A tyrosine on a helix of the target, a DUF1499 domain-containing protein from Bacillales, has aromatic and aliphatic side chains of the starting nanobody gathered around it. The rest of the site covers more of that helix and several neighboring loops, one with a tyrosine of its own.

Target sequence: MLSPCPNSPNCVSTMSSPEDKRHYMEPIYYSGHPEKAKSTVRRILGQQKHAEIIHEDENYITTIFTTPLLRFKDDVVFYFGSPGHVHFRSASRIGKGDMGKNKNRMKEITAQFYDQINE

Starting nanobody (VHH): QLQLVESGGGLVQAGGSLRLSCTASGSAQLMGWFRQGPGKEREFVAVILVGSGDTYYVDSVKGRFTISRDNAKNTLYLQMNSLKSEDTAVYYCAARVDTYDRNFYWGKGTRVTVSS

Here is the predicted structure of the unmutated complex.
């Protein structure tokens, strides 16, 4: 299970309270087997020049995104253990703000998921 | 528990338009459209996240289909423009009530046939 976000603005999580609008994002919903959702996320991450999968097991994909200019690192973790949902948490390792970077990243990945889930 | 009733399907010539409707008997966190073409598995078409209002589409319908929802009527729409023969399918309304649901609730479907 993923953790909710801490009390900093540089994080989004599907496990934060829905009342916590700064941090909460809805999970990616899908129909079908979790392995298809997981393989779709794996494929999307392989298409990202700034992302590296550092760990993968049955229910998790753990990724580091590195910003191109300053080489800051963001942790992006996906959880597949709740069928029909791709849960995620995207958080910057340092800094007080992210100018919406983590939320925008997850919106883009969500769009790519729906583009590719039928493939 | 949740009931979904689709309407608006029919026969249309390629290049034409149709608007599908789906009325839900209650609230949902996510609503969407799936379709199943002849001899094919059911596939994702479009979804709207009720909380954020964000919409997502499969690439093949982007720019042609628009998903929307009337909150007051609990009604989901799919405006389908520039229809192609490959859009021929039974279209299913789908919904999730909350994050604890394991599966989508499904309507019975409405048939769309696009003739050349």
């Amino acid at each position: 299970m993923l953790s909710p976000c801490p009390n900093s603005p540089n994080c989004v999580s599907t496990m934060s309270s829905p009342e916590d609008k700064r941090h909460y994002m809805e999970p990616i919903y899908y129909s079908g087997h979790p392995e298809k959702a997981k393989s779709t996320v794996r494929r999307i991450l392989g298409q990202q020049k700034h992302a590296e999968i550092i760990h993968e097991d049955e229910n998790y994909i753990t990724t580091i995104f590195t910003t191109p200019l300053l080489r800051f690192k963001d942790d992006v973790v996906f959880y597949f253990g709740s069928p029909g949902h791709v849960h995620f948490r995207s958080a910057s390792r340092i800094g007080k703000g992210d100018m919406g970077k983590n939320k925008n990243r997850m919106k883009e990945i969500t769009a790519q998921f729906y583009d590719q889930i039928n493939e | 528990q949740l009931q979904l009733v689709e309407s608006g399907g029919g026969l249309v010539q390629a290049g034409g338009s149709l608007r599908l409707s789906c009325t839900a008997s209650g609230s949902a966190q996510l609503m969407g459209w799936f379709r199943q073409g002849p001899g094919k598995e059911r596939e994702f078409v479009a979804v709207i996240l009720v909380g954020s209002g964000d919409t997502y589409y499969v690439d093949s319908v982007k720019g042609r289909f628009t998903i929307s929802r009337d909150n007051a009527k609990n009604t989901l729409y799919l405006q389908m423009n520039s229809l192609k023969s490959e859009d021929t399918a039974v279209y299913y309304c789908a919904a999730r009530v909350d994050t604890y649901d394991r599966n989508f609730y499904w309507g019975k479907g409405t048939r769309v046939t696009v003739s050349s």

The helical tyrosine is target Tyr114, met by binder Phe44, Val47 and Tyr56. The loop tyrosine is target Tyr29, met by binder Leu30, Leu49 and Arg96. Numbering is sequential along each chain and follows no antibody scheme. All structures and outcomes here are model predictions, not experimental results. Each mutant alters the binder and is compared with the parent sequence, the best design up to that point.

The first mutant, p.Thr99Gly, removes the side chain of a residue that has a backbone hydrogen bond with target His85. Predicted affinity is essentially unchanged, and the parent sequence stays. Gly99 only grazes His85, which suggests that this bond contributes little here.

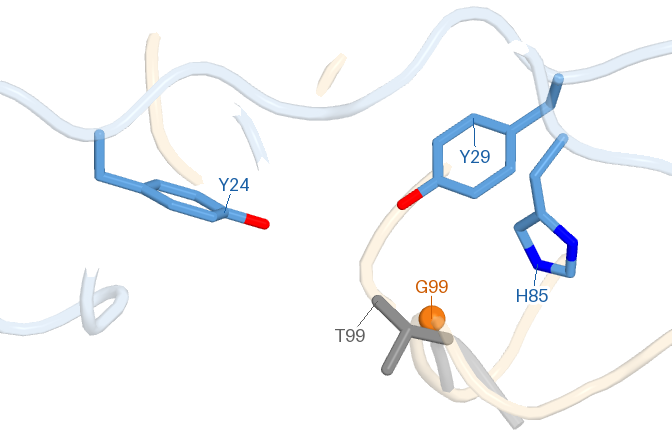
The p.Thr99Gly change, with the old side chain in gray, the new residue in orange, and target Tyr24, Tyr29 and His85 in blue. In every panel, a dashed line is a polar contact in that particular model; the text goes by what most predictions agree on, which may be fewer bonds.

In p.Tyr56His, the ring being replaced lies against target Thr110, Ala111 and Tyr114. The mutant is predicted to bind worse. It has no reliable modelled pose, but a smaller, more polar imidazole may cover this stretch of helix less well.

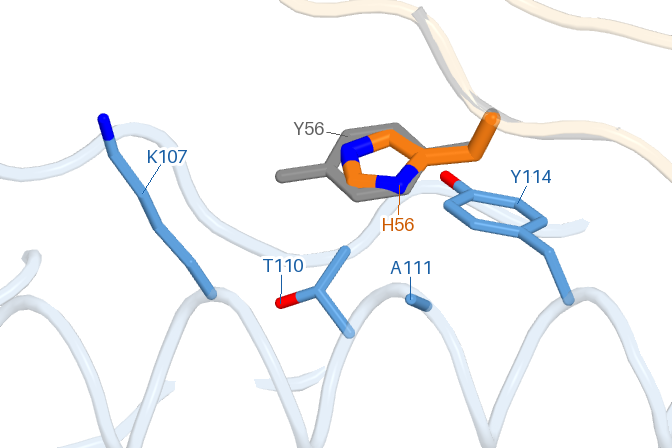
The p.Tyr56His mutant overlaid on the parent's pose, with target Lys107, Thr110, Ala111 and Tyr114.

The pair p.Arg96Thr + p.Phe104Gln alters residues facing the loops. Binder Arg96 rests on target Tyr29 and Gly84 and hydrogen-bonds to the backbone of Tyr30 and Gly84, while binder Phe104 contacts target Tyr30 and Ser31. Predicted affinity decreases, and the binder's placement is uncertain. Losing the arginine's reach or the aromatic surface could be responsible, but their effects cannot be separated.

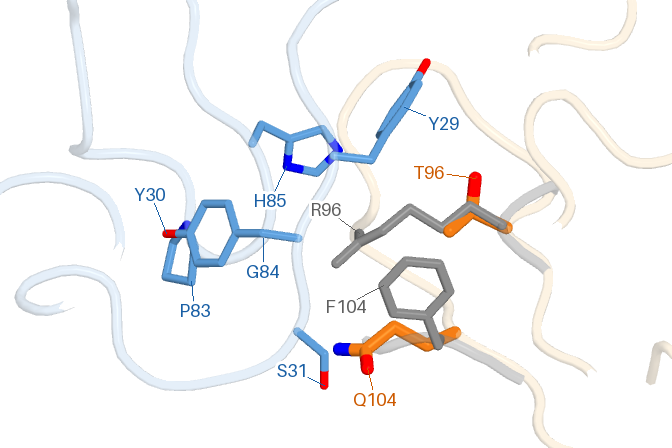
The p.Arg96Thr + p.Phe104Gln mutant on the parent's pose, with target Tyr29, Tyr30, Ser31 and Gly84.

With p.Asp54Glu, an acidic side chain that just brushes target Lys107 grows by one carbon. This ranks worse. No trustworthy pose emerges, so the contacts do not explain why keeping the charge is not enough.

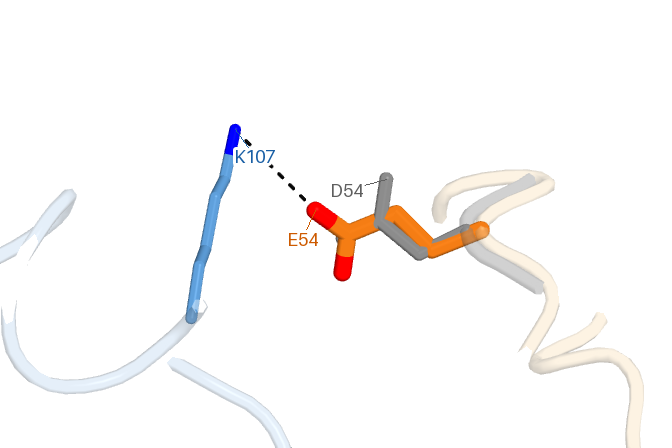
The p.Asp54Glu change beside target Lys107.

The change p.Gln29Glu puts a charge on a binder residue in marginal contact with target Glu26 and Tyr29. Predicted binding is weaker. Repulsion from Glu26 is plausible, though the modelled complex is too uncertain to confirm it.

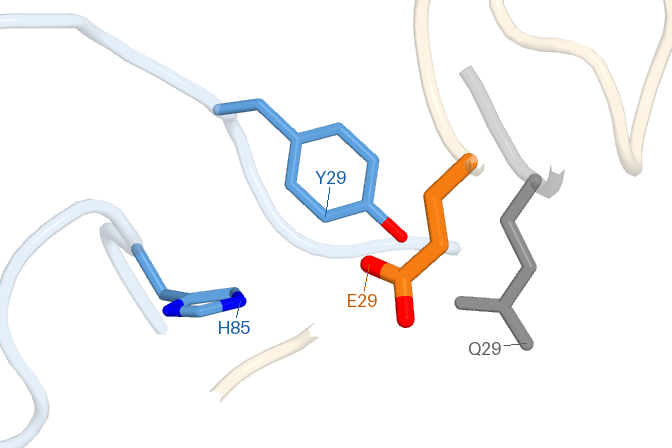
The p.Gln29Glu change with target Tyr29 and His85.

Binder Asp98, replaced in p.Asp98Tyr, has no consistent contact with the target. Predicted affinity increases, and this mutant becomes the parent sequence. Tyr98 has no lasting contact either, but its neighbor Thr99 now leans on target Tyr29. The benefit may be indirect, arising from the shape of the binder loop.

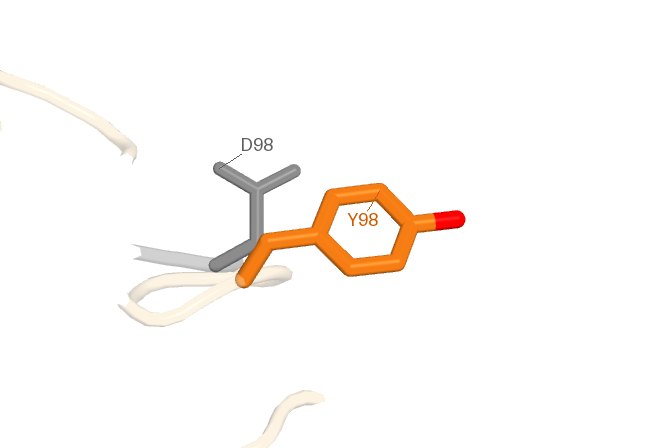
The p.Asp98Tyr change, with no target residue near enough to draw.

In the same loop, p.Asp101Ser changes a residue that has a backbone hydrogen bond with target His85. The change is computed to be unfavorable. Ser101 keeps the bond, but binder Thr99 loses its packing against target Tyr29, so the aspartate may help hold the loop in position.

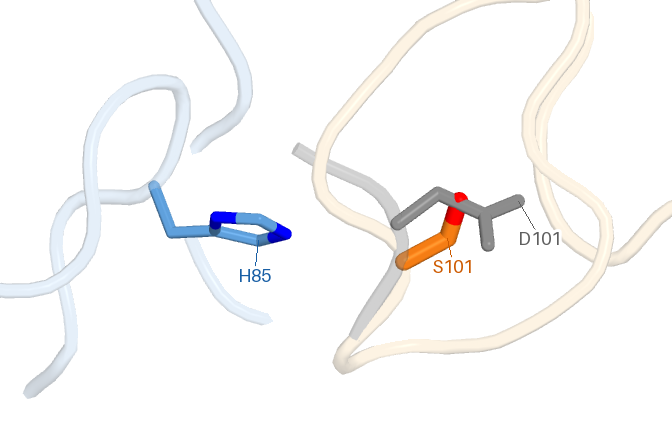
The p.Asp101Ser change beside target His85.

The mutant p.Phe104Tyr adds a hydroxyl to a ring that, in this parent sequence, sits against target Ser31. It ranks far worse and cannot be placed with confidence. The ring may occupy a spot with neither room nor a partner for a polar tip.

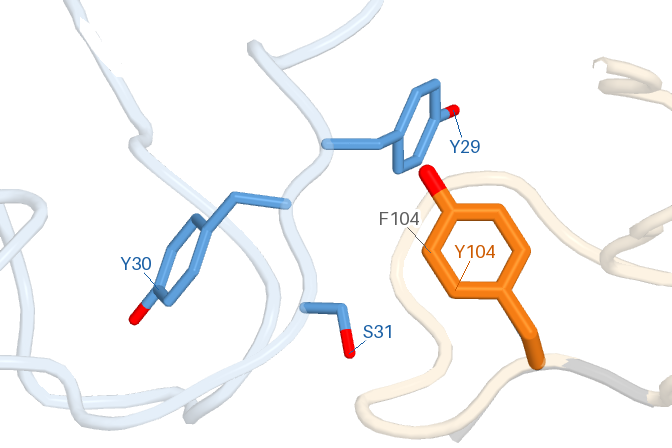
The p.Phe104Tyr mutant on the parent's pose, with target Tyr29, Tyr30 and Ser31.

Back at the helix, p.Tyr56Arg exchanges the ring covering target Thr110, Ala111 and Tyr114 for a flexible cation. Predicted affinity decreases sharply, with no dependable pose. Arginine probably cannot reproduce the ring's fit, and its charge may be unwelcome near target Lys107.

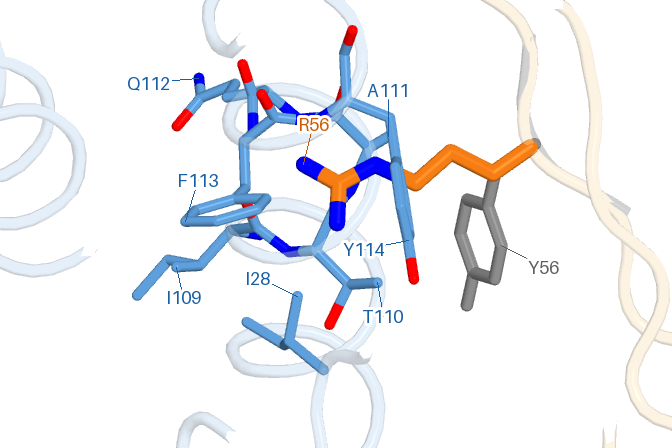
The p.Tyr56Arg mutant on the parent's pose, with target residues including Ile28, Thr110, Ala111 and Tyr114.

In p.Ser52Ile, a small polar residue that skims target Glu26 becomes branched and hydrophobic. Predicted binding is much weaker. The geometry is unresolved, but nonpolar bulk could crowd the carboxylate or distort the binder's own loop.

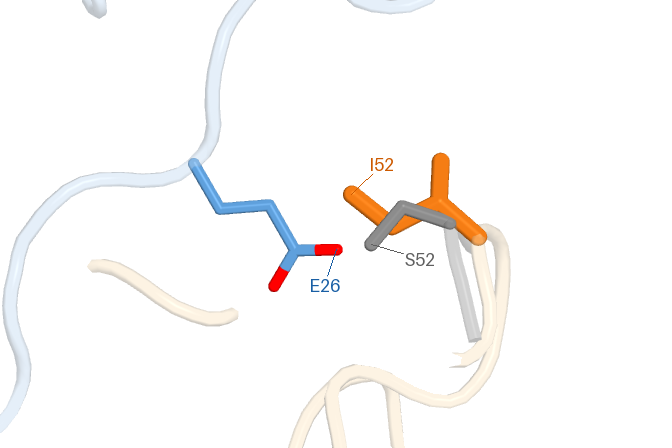
The p.Ser52Ile mutant on the parent's pose, with target Glu26.

Both residues changed in p.Leu30Trp + p.Thr99Asn lie against target Tyr29, and Thr99 also has its backbone bond with target His85. The mutant is predicted to bind better, and both changes are carried forward. Trp30 stays on Tyr29 and hydrogen-bonds to target Tyr114. Asn99 keeps the His85 bond and adds hydrogen bonds to target Tyr24 and Tyr29.

Nearby, binder Phe104 gains packing on target Tyr29 and Tyr30, while binder Leu49 loses Tyr29 and binder Arg96 loses its bond to the Tyr30 backbone. An indole offers both a broad face and a hydrogen-bond donor, and an amide suits tyrosine hydroxyls, so either change or both could explain the gain.

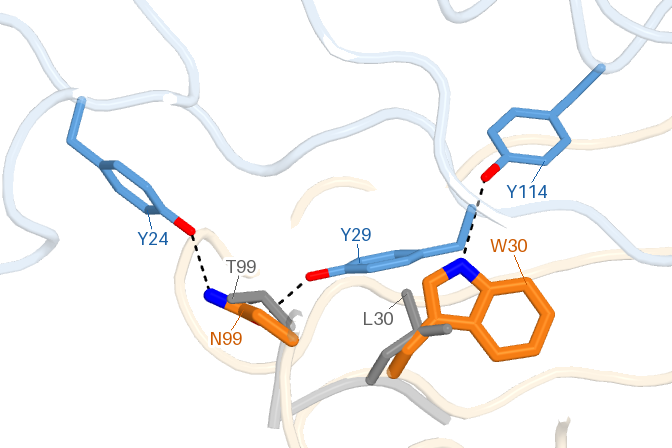
The p.Leu30Trp + p.Thr99Asn changes with target Tyr24, Tyr29 and Tyr114.

The change p.Tyr56Thr keeps a hydroxyl but removes the ring that meets target Thr110, Ala111 and Tyr114. It is computed to be strongly unfavorable. No pose is convincing, and threonine is probably too short to span that surface.

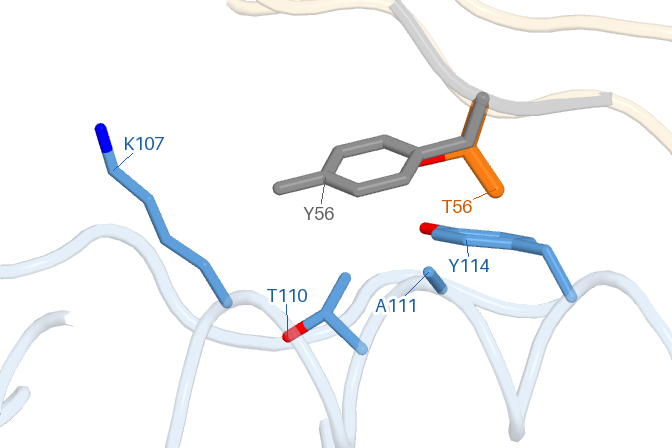
The p.Tyr56Thr mutant on the parent's pose, with target Lys107, Thr110, Ala111 and Tyr114.

Conversely, p.Tyr56Phe keeps the ring on those same helix residues and drops the hydroxyl. This mutant ranks far worse. Phe56 still contacts target Thr110, Ala111 and Tyr114, so packing does not explain the loss. Taken with histidine, arginine and threonine, the result suggests that the position needs ring and hydroxyl together.

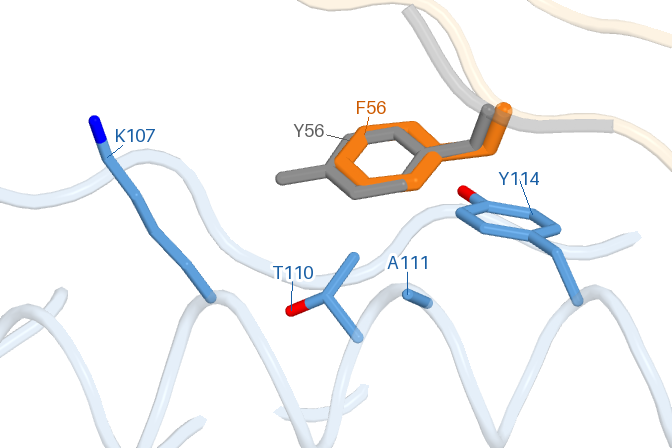
The p.Tyr56Phe change with target Lys107, Thr110, Ala111 and Tyr114.

The mutant p.Leu49Tyr enlarges a residue that now makes only glancing contact with target Glu26. Predicted affinity increases greatly, giving a new parent sequence. Tyr49 nestles against target Glu26, Tyr29 and Tyr114, and hydrogen-bonds to Tyr114 and to the backbone of Pro27 and Tyr29. It seems to fill a gap between loop and helix while satisfying polar groups that leucine cannot. That apparently outweighs losses elsewhere: binder Asp59 gives up its packing and backbone hydrogen bond with target Asp115, and binder Arg96 its bond to the backbone of target Gly84.

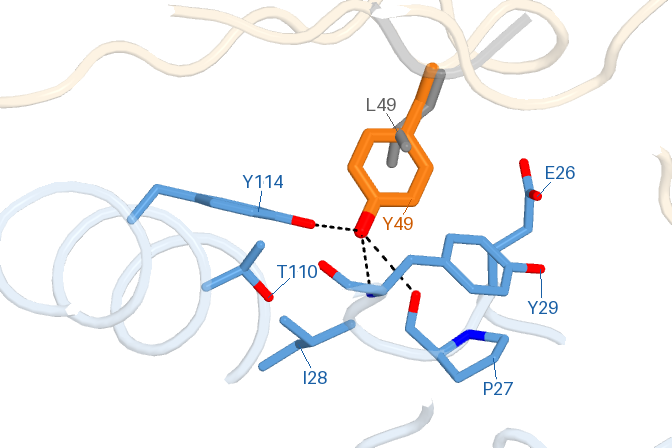
The p.Leu49Tyr change with target residues including Glu26, Pro27, Tyr29 and Tyr114.

In p.Tyr49Trp + p.Asp101Arg, that bridging tyrosine becomes an indole, and an aspartate lightly touching target His85 becomes a cation. The mutant is predicted to bind far worse and has no reliable pose. Tryptophan may be too large for the gap, but the charge reversal could also contribute.

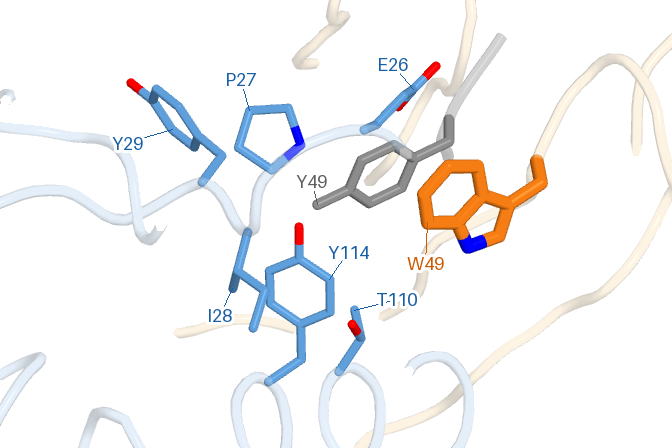
The p.Tyr49Trp change with target residues including Glu26, Pro27, Tyr29 and Tyr114.

The pair p.Tyr49Val + p.Gly51Ser shrinks the same bridging residue and adds a side chain to a glycine at the fringe of target Glu26. Predicted binding is far weaker. Val49 reaches only Glu26, to which Ser51 forms a hydrogen bond. The lost tyrosine contacts are the likely cause, although a cost from replacing glycine cannot be excluded.

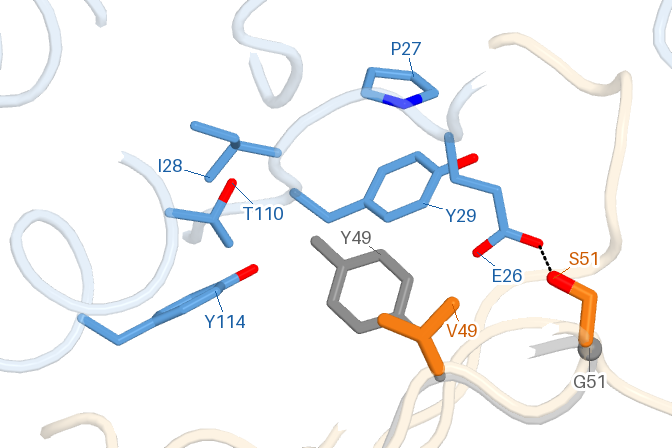
The p.Tyr49Val + p.Gly51Ser changes with target residues including Glu26, Pro27, Tyr29 and Tyr114.

With p.Tyr98Phe, a residue without steady target contact loses its hydroxyl. The mutant ranks about level with the parent sequence, which is retained. Phe98 also stays clear of the target, while binder Asn99 shows a hydrogen bond to target Tyr29 that the current parent lacks. This hydroxyl appears dispensable.

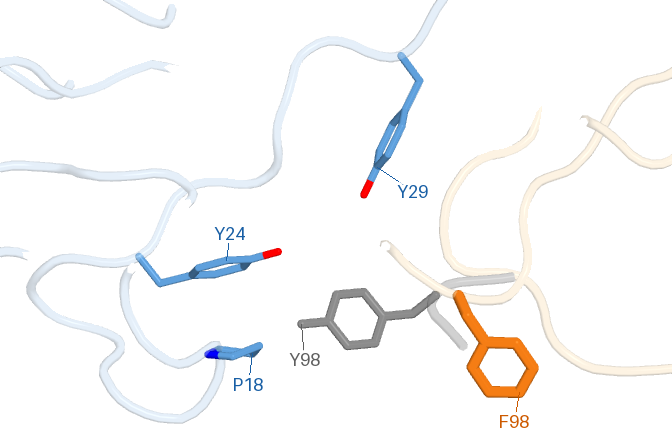
The p.Tyr98Phe change with target Pro18, Tyr24 and Tyr29.

The best design overall carries p.Leu30Trp + p.Leu49Tyr + p.Asp98Tyr + p.Thr99Asn. It ranks far better than the start, and its interface is modelled with confidence.

Final sequence: QLQLVESGGGLVQAGGSLRLSCTASGSAQWMGWFRQGPGKEREFVAVIYVGSGDTYYVDSVKGRFTISRDNAKNTLYLQMNSLKSEDTAVYYCAARVYNYDRNFYWGKGTRVTVSS

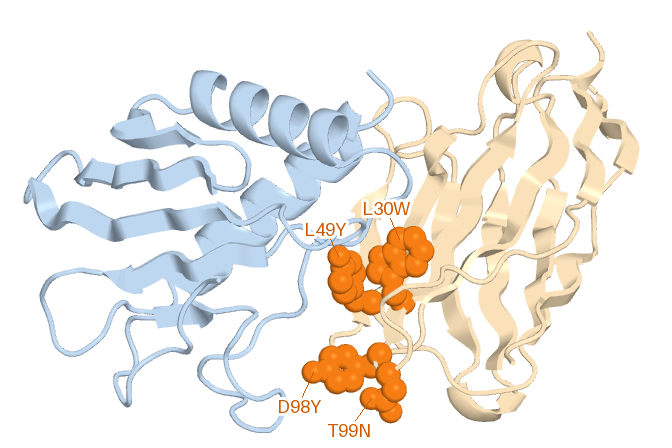
The final complex, with the target in pale blue, the binder in pale orange, and side chains that differ from the start as orange spheres.

The predictions favor a binder that surrounds target Tyr29 and Tyr114 with aromatic side chains able to form hydrogen bonds. That means tyrosine at binder position 49 to bridge loop and helix, and tyrosine at 56 to cover the helix. Binder Trp30 reaches both target tyrosines, though it is supported only together with Asn99, whose contacts do not persist in the final model. At position 98, either tyrosine or phenylalanine serves, apparently indirectly.

Around this core, the favored design keeps binder Phe44 and Val47 on the helix, and Phe34, Arg96 and Phe104 on the loops. Salt bridges join binder Asp54 to target Lys107 and binder Lys62 to target Asp115. On the binder, the predictions argue against replacing Tyr49 or Tyr56, adding a hydroxyl at 104, placing hydrophobic bulk at 52 or a negative charge at 29, lengthening Asp54, and giving up Asp101.